A Minibinder Against a LEA Type 2 Family Protein from Planctomycetota

The target is a LEA type 2 family protein from Planctomycetota, and the binder is a small helical protein, or minibinder.

Target sequence: MNCPAGLRVAVVAAGAAVWLSSLTGCAALQKPTAEIVGMTVQNVALDQATMLFNVKVDNPYGVPLPLGTLDYALSSQGRRFLSGTATDLGAVPAGASKTLDVPVRLSYLELMNAVKDVRPGSTVPYQADLGLSMDLPWMGTHRVPMSRDGQLTVPTTSSLLDRLRGLAR

Starting binder sequence: DDDDEEEIEKELLKLIKKMPPDFAIIFLILLEAFKNIGGGQDDEEEEAALRIILAFLKKFLKEYKKEKS

Computed backbone of the complex, before any changes:
């Protein structure tokens, strides 16, 4: 079944083979998703900080999704500078979303080590890893990984100083 | 909205001048990382990242002042 209403009618009239192809395409989007929708700073020390990430989990299934744990990590160049785990999450109702609070720890030393060889103005790779574990009585614990990677542009000291000097005047 | 971002950036400047130099790079990297966490490219996500970094700097400097006294 395709997304447009007119096309769905035509697919049904055209027969089962076309109908099955359309359904397979739409079915490929039936995985739980997770998205960070907010964050707050909880505690800041001189060596580390704790933050609370608000993670919205979407359950596309027609049955409740019982959650075990949610883990989150940010890393760059093999160094994990931010990570955390949330437990005791309950369930996400069928076809609904639930926002979870995930406490994470940020290590300043690990972040400094991750970027110590990076020139200002260049890019540094990053990887965001999110794992949603589900406790399914008939299948056991099943972890759904949701990873995102990319590159960050490290601001130059001169470009930031120019911007800051403009604001300070 | 544009006025709000400019005001946040001005306050960031004031706080950055007070912090140890070794930490300026950390907060700049964190700002860029937080802007990219949602995959967002719009002004609302940038303002949210700026507010988070500002809150971070205020709390860090408060702890830094305690250490010096």
């Amino acid at each position: 079944m395709n997304c447009p209403a007119g096309l769905r009618v035509a697919v049904v009239a055209a027969g089962a083979a076309v109908w099955l192809s359309s359904l397979t395409g739409c079915a490929a989007l039936q995985k739980p998703t997770a998205e960070i929708v907010g964050m707050t700073v909880q505690n800041v020390a001189l060596d580390q900080a704790t933050m609370l990430f608000n993670v919205k989990v979407d359950n596309p299934y027609g049955v409740p999704l019982p959650l075990g744990t949610l883990d989150y990590a940010l890393s760059s160049q093999g160094r994990r500078f931010l990570s955390g785990t949330a437990t005791d999450l309950g369930a996400v109702p069928a076809g609904a979303s639930k926002t979870l609070d995930v406490p994470v720890r940020l290590s300043y030393l690990e972040l400094m080590n991750a970027v110590k060889d990076v020139r200002p103005g260049s890019t540094v790779p990053y990887q965001a890893d999110l794992g949603l574990s589900m406790d399914l009585p008939w299948m056991g614990t099943h972890r759904v990984p949701m990873s995102r990677d990319g590159q960050l542009t490290v601001p130059t000291t001169s470009s930031l100083l120019d911007r800051l000097r403009g604001l300070a005047r | 909205d544009d006025d709000d971002e400019e005001e946040i950036e001005k306050e960031l400047l004031k706080l950055i001048k007070k912090m140890p130099p070794d930490f300026a790079i950390i907060f700049l990297i964190l700002l860029e990382a937080f802007k990219n966490i949602g995959g967002g490219q719009d002004d609302e996500e940038e303002e949210a990242a700026l507010r988070i970094i500002l809150a971070f700097l205020k709390k860090f400097l408060k702890e830094y002042k305690k250490e010096k006294s």

Every structure and every binding effect described here was computed, not measured.

The first mutant was built on the starting design, which served as the first running best. It carried D22N, L30R, A33V and E67I. On this binder, the set was predicted to bind the target far more loosely, so the starting design was kept. Leu30, on helix 2, had packed against the target's Leu106 and Leu111, and Glu67, on helix 3, had lain along the target's Leu46. Asp22 and Ala33 had only grazed the target, at Met112 and Leu152. The model could not place the mutant reliably, so its new contacts are unknown. Arginine at position 30 probably hurt, since it set a positive charge against leucines, but the four mutations were not separated.

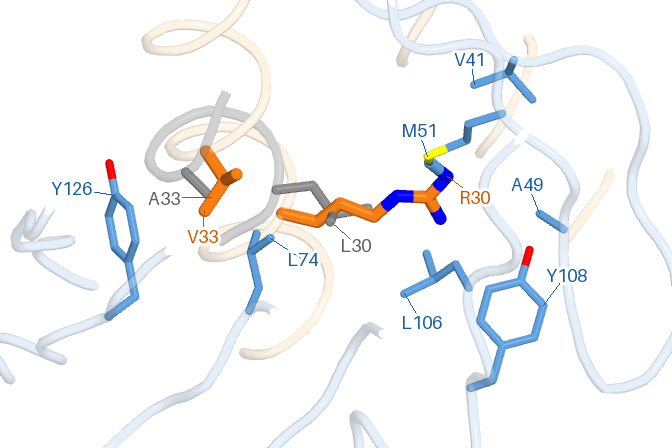
Close-up of L30R and A33V, with the old side chains in gray, the new ones in orange and target residues including Leu106, Tyr108 and Leu74 in blue. The close-ups each come from a single predicted structure, whose polar contacts are dashed; the text follows the consensus of the predictions, so the two can differ.

The next mutant carried a single mutation, G38I, in the loop after helix 2. The G38I variant was predicted to bind the target far better, and it became the running best. Gly38 has no side chain and had made no lasting contact with the target. Ile38 packed against the target's Met39. Nearby, the binder's Ile37 added the target's Leu74 to its contacts, while Glu32 reached Leu152 and Leu13 reached Leu160. The likely reason is that an apolar side chain now covered an apolar part of the target that glycine had left bare. Because the mutation was made alone, the predicted gain belongs to it.

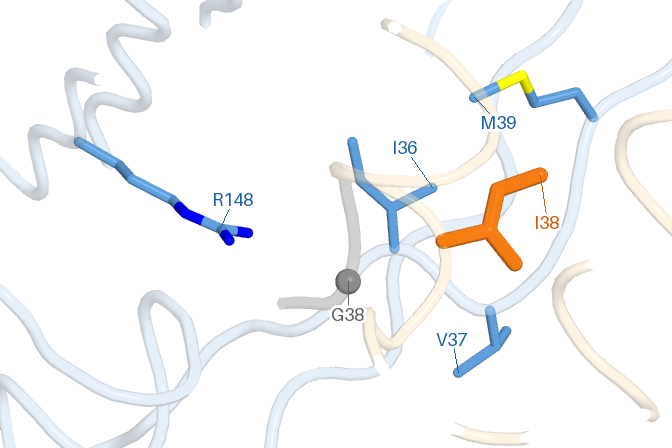
Close-up of G38I beside the target's Ile36, Val37, Met39 and Arg148.

On that new running best, L13E, I37N, K59E and E67L were made together. Introducing them gave a large predicted decline in binding, and the G38I design stayed in place. Leu13, on helix 1, had packed on the target's Leu160. Ile37, near the end of helix 2, had touched Ile36, Met39 and Leu74, and Lys59, on helix 3, had lain against Val44. No dependable placement emerged for the mutant. L13E and I37N exchanged apolar side chains for a charged one and a polar one beside apolar target residues, which plausibly explains much of the loss, though the shares cannot be assigned.

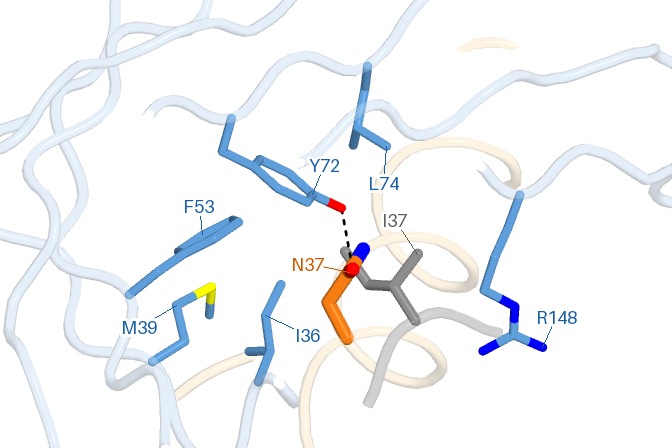
Close-up of I37N near the target's Ile36, Met39, Phe53, Tyr72, Leu74 and Arg148.

The next mutant combined K10D, L30I, I37L and F56M. Set against the running best, this variant was predicted to be a stronger binder of the target, and all four mutations were carried forward. Ile30 kept the contacts of Leu30 with the target's Leu106 and Leu111. Leu37 held on to Leu74 but let go of Ile36 and Met39. On helix 3, Met56 touched Val41 and Met51, whereas Phe56 had spread over Val41, Val44, Ala49, Leu106 and Tyr108. Asp10, on helix 1, lost the contact Lys10 had made with Leu164. Elsewhere on helix 2, Phe27 gained Tyr108, Ile29 gained Leu111 and Ala33 gained Leu152, although Asn36 lost Leu152. With losses and gains so mixed, the contacts do not clearly explain the improvement, and no single mutation can be credited. The helix 2 and helix 3 replacements did at least all stay apolar.

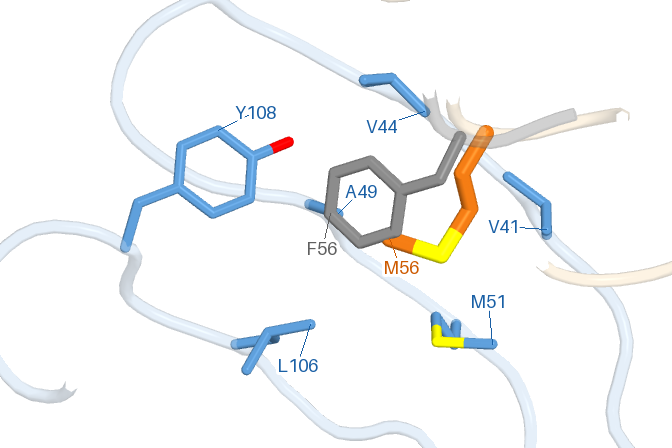
Close-up of F56M among the target's Val41, Val44, Ala49, Met51, Leu106 and Tyr108.

E9M, on helix 1, was then tried alone. On this binder, it was predicted to bind the target about as tightly as the running best, which was therefore retained. Glu9 had only brushed the target's Leu164. Met9 packed against Leu164, Leu167 and Ala168, as might be expected when an apolar side chain replaces a charged one near apolar residues. The binder's Ile25, Leu28 and Leu31 also picked up contacts, with Pro155, Leu164 and Leu167 respectively. None of this brought a predicted gain, and the contacts do not show why.

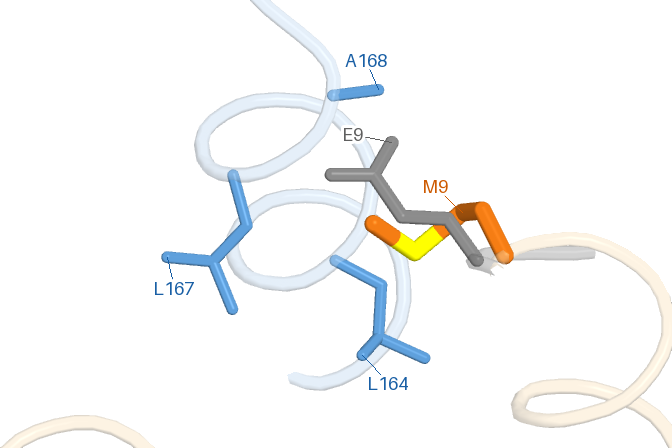
Close-up of E9M near the target's Leu164, Leu167 and Ala168.

Another mutant joined K17R, I26V, L28M and K59H. The variant was predicted to bind the target worse, and the running best stood. Position 17, on helix 1, had no lasting contact with the target before or after. On helix 2, Val26 kept Tyr108 and Met112 but lost Leu111, while Met28 kept Pro155. On helix 3, His59 stayed against Val44 but lost Val41. Ala33 also lost Leu152. These small losses of apolar contact are a reasonable explanation for the decline, but they cannot be divided among the mutations.

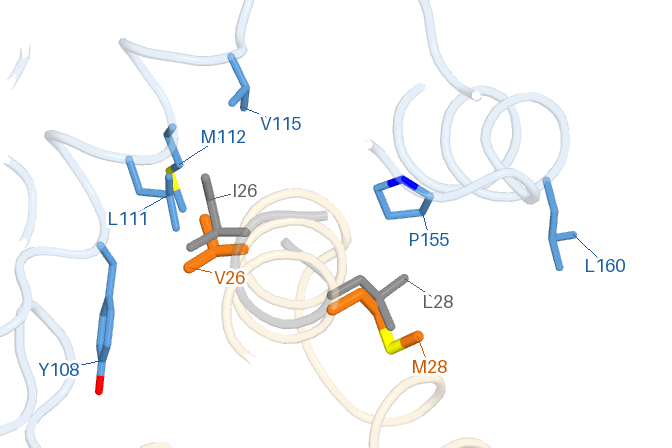
Close-up of I26V and L28M near the target's Tyr108, Leu111, Met112, Val115, Pro155 and Leu160.

K17Y, F27I, L28M and E63A came next as a set. Introducing them gave a large predicted decline in binding, so the running best was unchanged. Phe27, on helix 2, had packed on the target's Tyr108, Leu28 on Pro155, and Glu63, on helix 3, on Leu46. Lys17 had no steady partner. The model was unsure where the mutant would sit, so nothing can be said of its replacement contacts. A possible reason is that isoleucine at 27 and alanine at 63 offered less side chain for packing, but neither was tested alone.

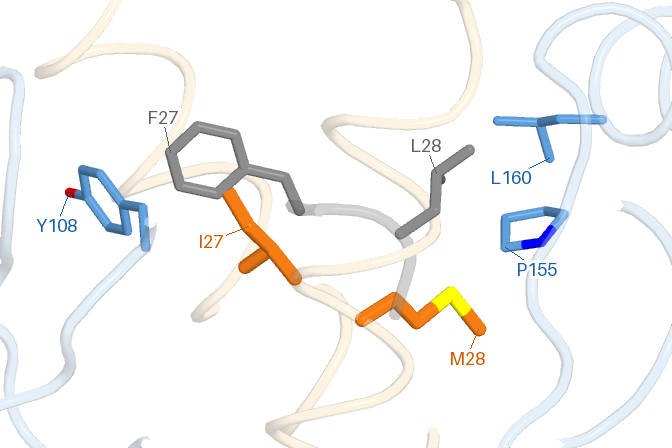
Close-up of L28M and F27I, with the variant laid onto the earlier design's pose, near the target's Tyr108, Pro155 and Leu160.

The following mutant brought together L13E, I30N, Y64Q and E67S. Set against the running best, it was predicted to be a far weaker binder of the target, and it was dropped. Leu13 had by now packed on the target's Leu161 and Leu164, and Ile30 on Leu106 and Leu111. Tyr64 and Glu67, both on helix 3, had shared Leu46. The mutant's position could not be predicted with confidence. Glutamate at 13 and asparagine at 30 probably suited their leucine partners poorly, being charged and polar, though the loss belongs to the whole set.

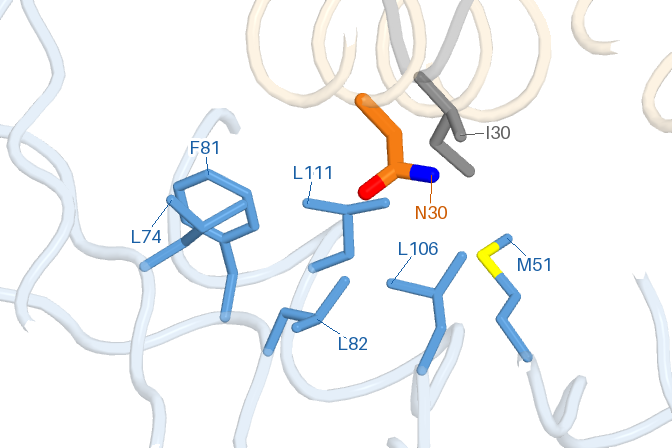
Close-up of I30N near the target's Met51, Leu74, Phe81, Leu82, Leu106 and Leu111.

I26V, L37K, Y64F and E67P were then combined. On this binder, the set was predicted to bind the target far more loosely, and the running best was kept. The binder also settled in a different pose. Val26 lost Leu111 while keeping Tyr108 and Met112. Lys37 made no steady contact where Leu37 had packed on Leu74. Phe64 turned up against the target's Leu109 instead of Leu46, and Pro67 lost Leu46 altogether. A positive charge in place of leucine at 37 is a likely contributor, but the shifted pose blurs any finer reading.

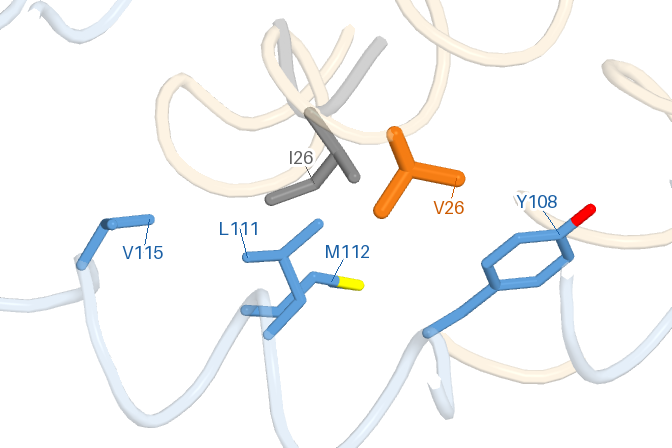
Close-up of I26V near the target's Tyr108, Leu111, Met112 and Val115.

Another set held I26V, I38F, I52T and E67A. The variant was predicted to bind the target far worse, and it was not carried forward. This time Val26 kept all the partners of Ile26. Phe38 packed on Ile36 as well as Met39, and Thr52, on helix 3, used its side chain to hydrogen-bond to the backbone of Met39. Against these, Ala67 was left with only a faint touch on Leu46, which is consistent with its smaller size. Lys59 lost Val41, Glu63 lost Leu46, and the backbone hydrogen bond between the binder's Gly39 and the target's Ile36 disappeared. Those losses may matter, but they do not plainly account for so large a drop.

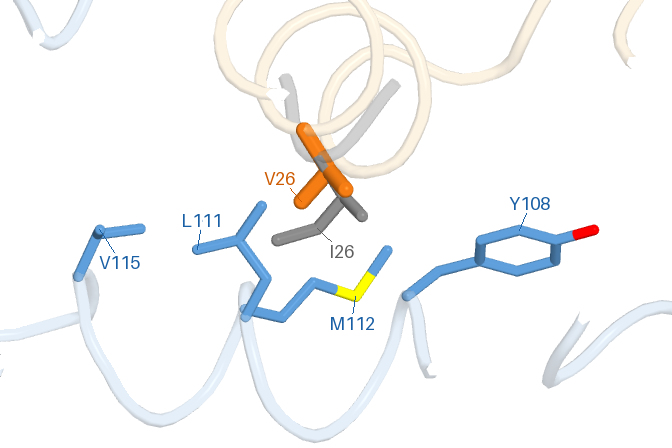
Close-up of I26V, made alongside I38F, I52T and E67A, near the target's Tyr108, Leu111, Met112 and Val115.

D2S, in the loose stretch before helix 1, was made alone. Introducing it gave no real shift in predicted binding, and the running best remained. Neither Asp2 nor Ser2 held any steady contact with the target. The binder's Ile25 gained Pro155, without a predicted benefit. The simplest inference is that position 2 lay too far from the interface for its charge to matter much.

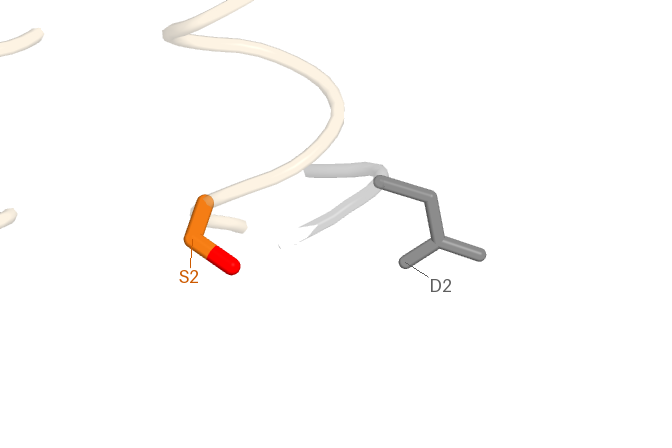
Close-up of D2S, with the old binder laid onto the new pose and no target residue near enough to be drawn.

K35M, on helix 2, was also made alone. Set against the running best, this variant was predicted to be a weaker binder of the target, so Lys35 was kept. Lys35 had sat near the target's Arg163, a pairing of like charges, and Met35 only skimmed that arginine. Removing the repulsion might have been expected to help. Leu37 did gain Met39, but Phe34 lost Phe53, and Gly39 lost its backbone hydrogen bond with Ile36. The contacts do not settle why the mutation was unfavorable.

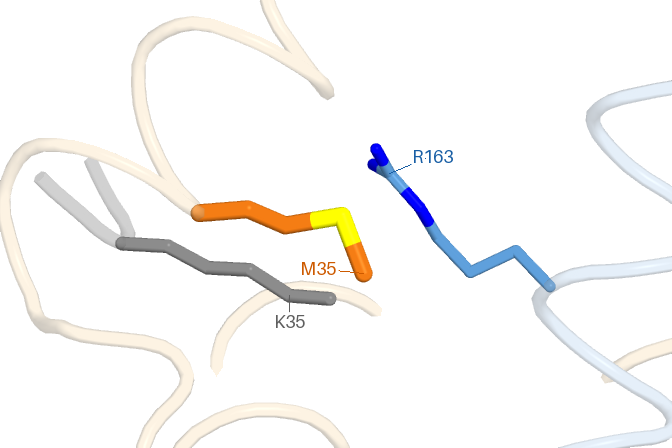
Close-up of K35M beside the target's Arg163.

A33R, again on helix 2, was tested by itself. On this binder, it was predicted to bind the target far more loosely, and Ala33 stayed. The small Ala33 had packed on the target's Leu152. With arginine there, the model gave no trustworthy placement. The likely reason is that a long, charged side chain could not take the place of a small apolar one. Here the predicted loss belongs to one mutation.

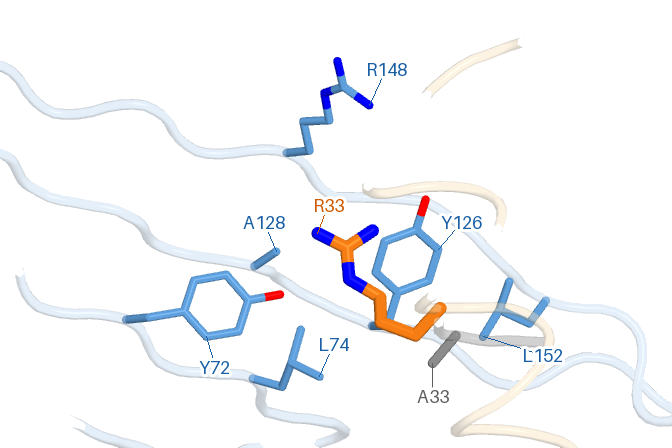
Close-up of A33R near the target's Tyr72, Leu74, Tyr126, Ala128, Arg148 and Leu152.

The next mutant carried F27Y, I29F, M56N and E63Y. The variant was predicted to bind the target far worse, leaving the running best in place. Phe27 had packed on Tyr108, and Met56 on Val41 and Met51. Ile29, on helix 2, had a broad set of target partners: Leu111, Val115, Leu152, Val154 and Pro155. Glu63 had packed on Leu46. The mutant's pose was too uncertain to read. Polar asparagine was probably a poor match for Val41 and Met51, but the other mutations may have contributed as much.

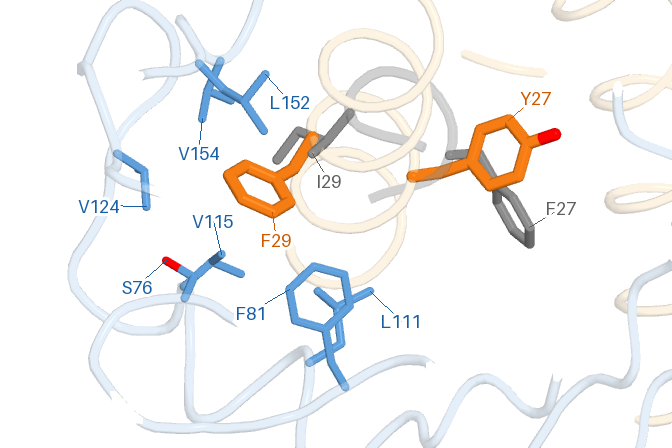
Close-up of I29F and F27Y near the target's Ser76, Phe81, Leu111, Val115, Val124, Leu152 and Val154.

F23N, F34H, I38Y and F60W were introduced together. What resulted was a large predicted decline in binding, and the running best was retained. Phe23, on helix 2, had packed on Tyr108 and Met112, and Phe34 on Met39, Met51 and Phe53. Ile38 had covered Met39, and Phe60, on helix 3, had touched Val44, Leu46 and Tyr108. No clear binding arrangement was predicted for the mutant. Asparagine at 23 and histidine at 34 likely cost apolar packing, being more polar than phenylalanine, yet the effects of the set cannot be untangled.

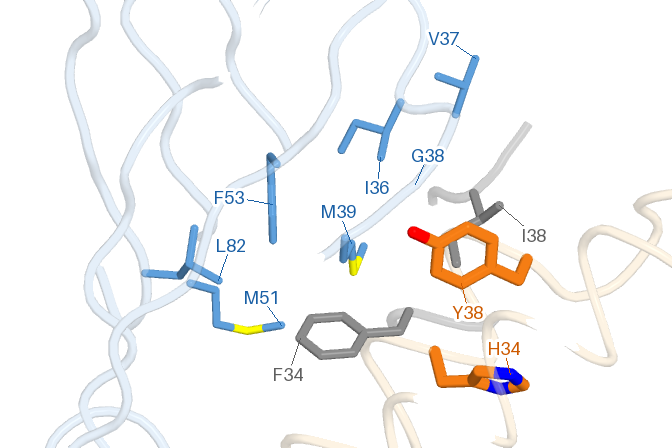
Close-up of F34H and I38Y, with the variant laid onto the earlier design's pose, near the target's Ile36, Val37, Gly38, Met39, Met51, Phe53 and Leu82.

S69Q changed only the binder's last residue. Set against the running best, the variant was predicted to be an equivalent binder of the target, and it was not adopted. Neither Ser69 nor Gln69 made steady contact. Glu32, on helix 2, gained a salt bridge with the target's Arg163, but this brought no predicted advantage. The chain end probably lay too far from the target for its side chain to count.

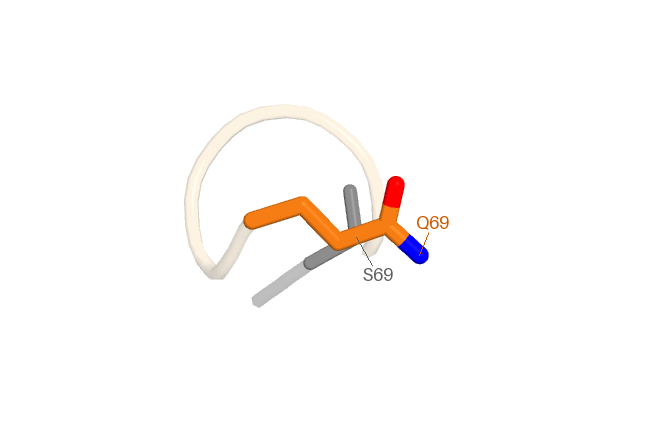
Close-up of S69Q, with no target residue near enough to be drawn.

The next mutant joined F27Y, I29A, I38R and E67A. On this binder, the set was predicted to bind the target far more loosely, and the running best held. Tyr27 still packed on Tyr108 and added a hydrogen bond to it. Arg38 still packed on Met39, and its side chain hydrogen-bonded to the backbone of Val37. Ala29, however, only grazed Leu152 and Val154 and lost Leu111, Val115 and Pro155. Ala67 barely reached Leu46, and Gly39 lost its backbone hydrogen bond with Ile36. The small size of alanine at 29 probably cost more packing than the new polar contacts could repay, though this remains an inference from a combined change.

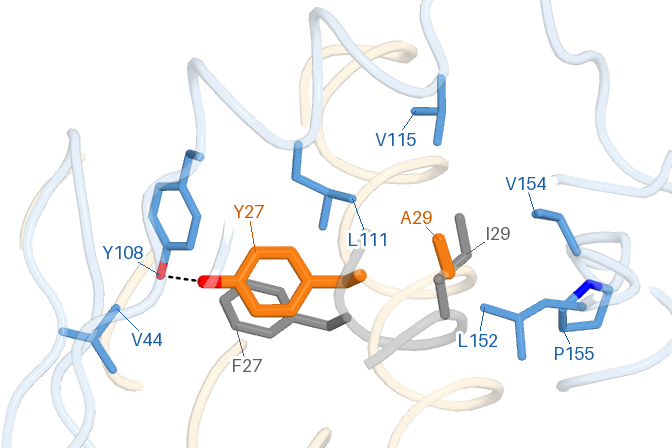
Close-up of I29A and F27Y near the target's Val44, Tyr108, Leu111, Val115, Leu152, Val154 and Pro155.

The overall best was therefore the design carrying G38I together with K10D, L30I, I37L and F56M, predicted to bind far more strongly than the starting design.

Final binder sequence: DDDDEEEIEDELLKLIKKMPPDFAIIFLIILEAFKNLIGGQDDEEEEAALRIILAMLKKFLKEYKKEKS

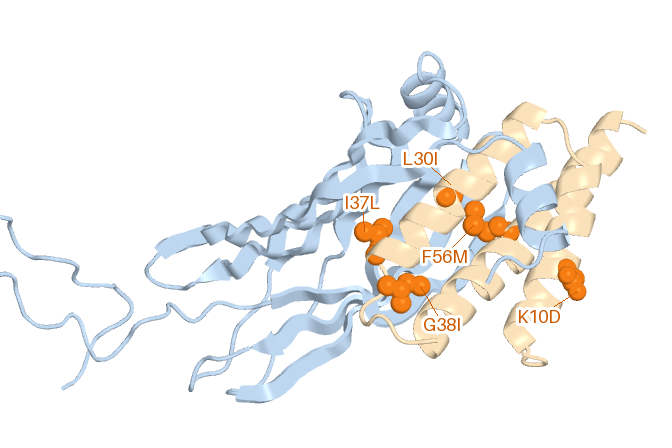
The whole final complex, with the target in pale blue, the binder in pale orange and the side chains that differ from the start shown as orange spheres.

What this target appears to want, so far as the predictions go, is a mostly apolar face centered on the binder's helix 2. Phe23, Ile26 and Phe27 meet the target around Tyr108 and its neighbors, Ile29 and Ile30 fill the region around Leu111, and Phe34 and Leu37 cover Met39, Met51, Phe53 and Leu74. The predictions favor apolar side chains of good size at these positions. Polar, charged or much smaller replacements there appeared only in sets that fared worse, so the individual costs are unproven. Phe27 is the least clear case, since tyrosine kept its contact but was never tried alone.

The firmest lessons come from single mutations. Isoleucine was strongly favored over glycine at position 38, facing Met39; phenylalanine, tyrosine and arginine there all came in losing sets. Position 33, against Leu152, should stay small and uncharged: arginine alone was strongly disfavored, and valine was tried only in a losing set. Lysine was preferred to methionine at 35, despite the nearby Arg163, for reasons the contacts leave open.

Helix 1 and helix 3 add support. Leu13 packs on Leu161 and Leu164, and both sets that put glutamate there fared far worse. Met56 sits well against Val41 and Met51, while Phe60, Glu63, Tyr64 and Glu67 gather around Leu46. Every replacement tried at 67 came in a losing set, so keeping glutamate is the cautious choice, not a proven need. Changes at positions 2, 9 and 69 made little predicted difference, even when they brought new contacts. The predictions favor preserving the apolar helix 2 face and the filled loop at 38 over adding contacts at the edges.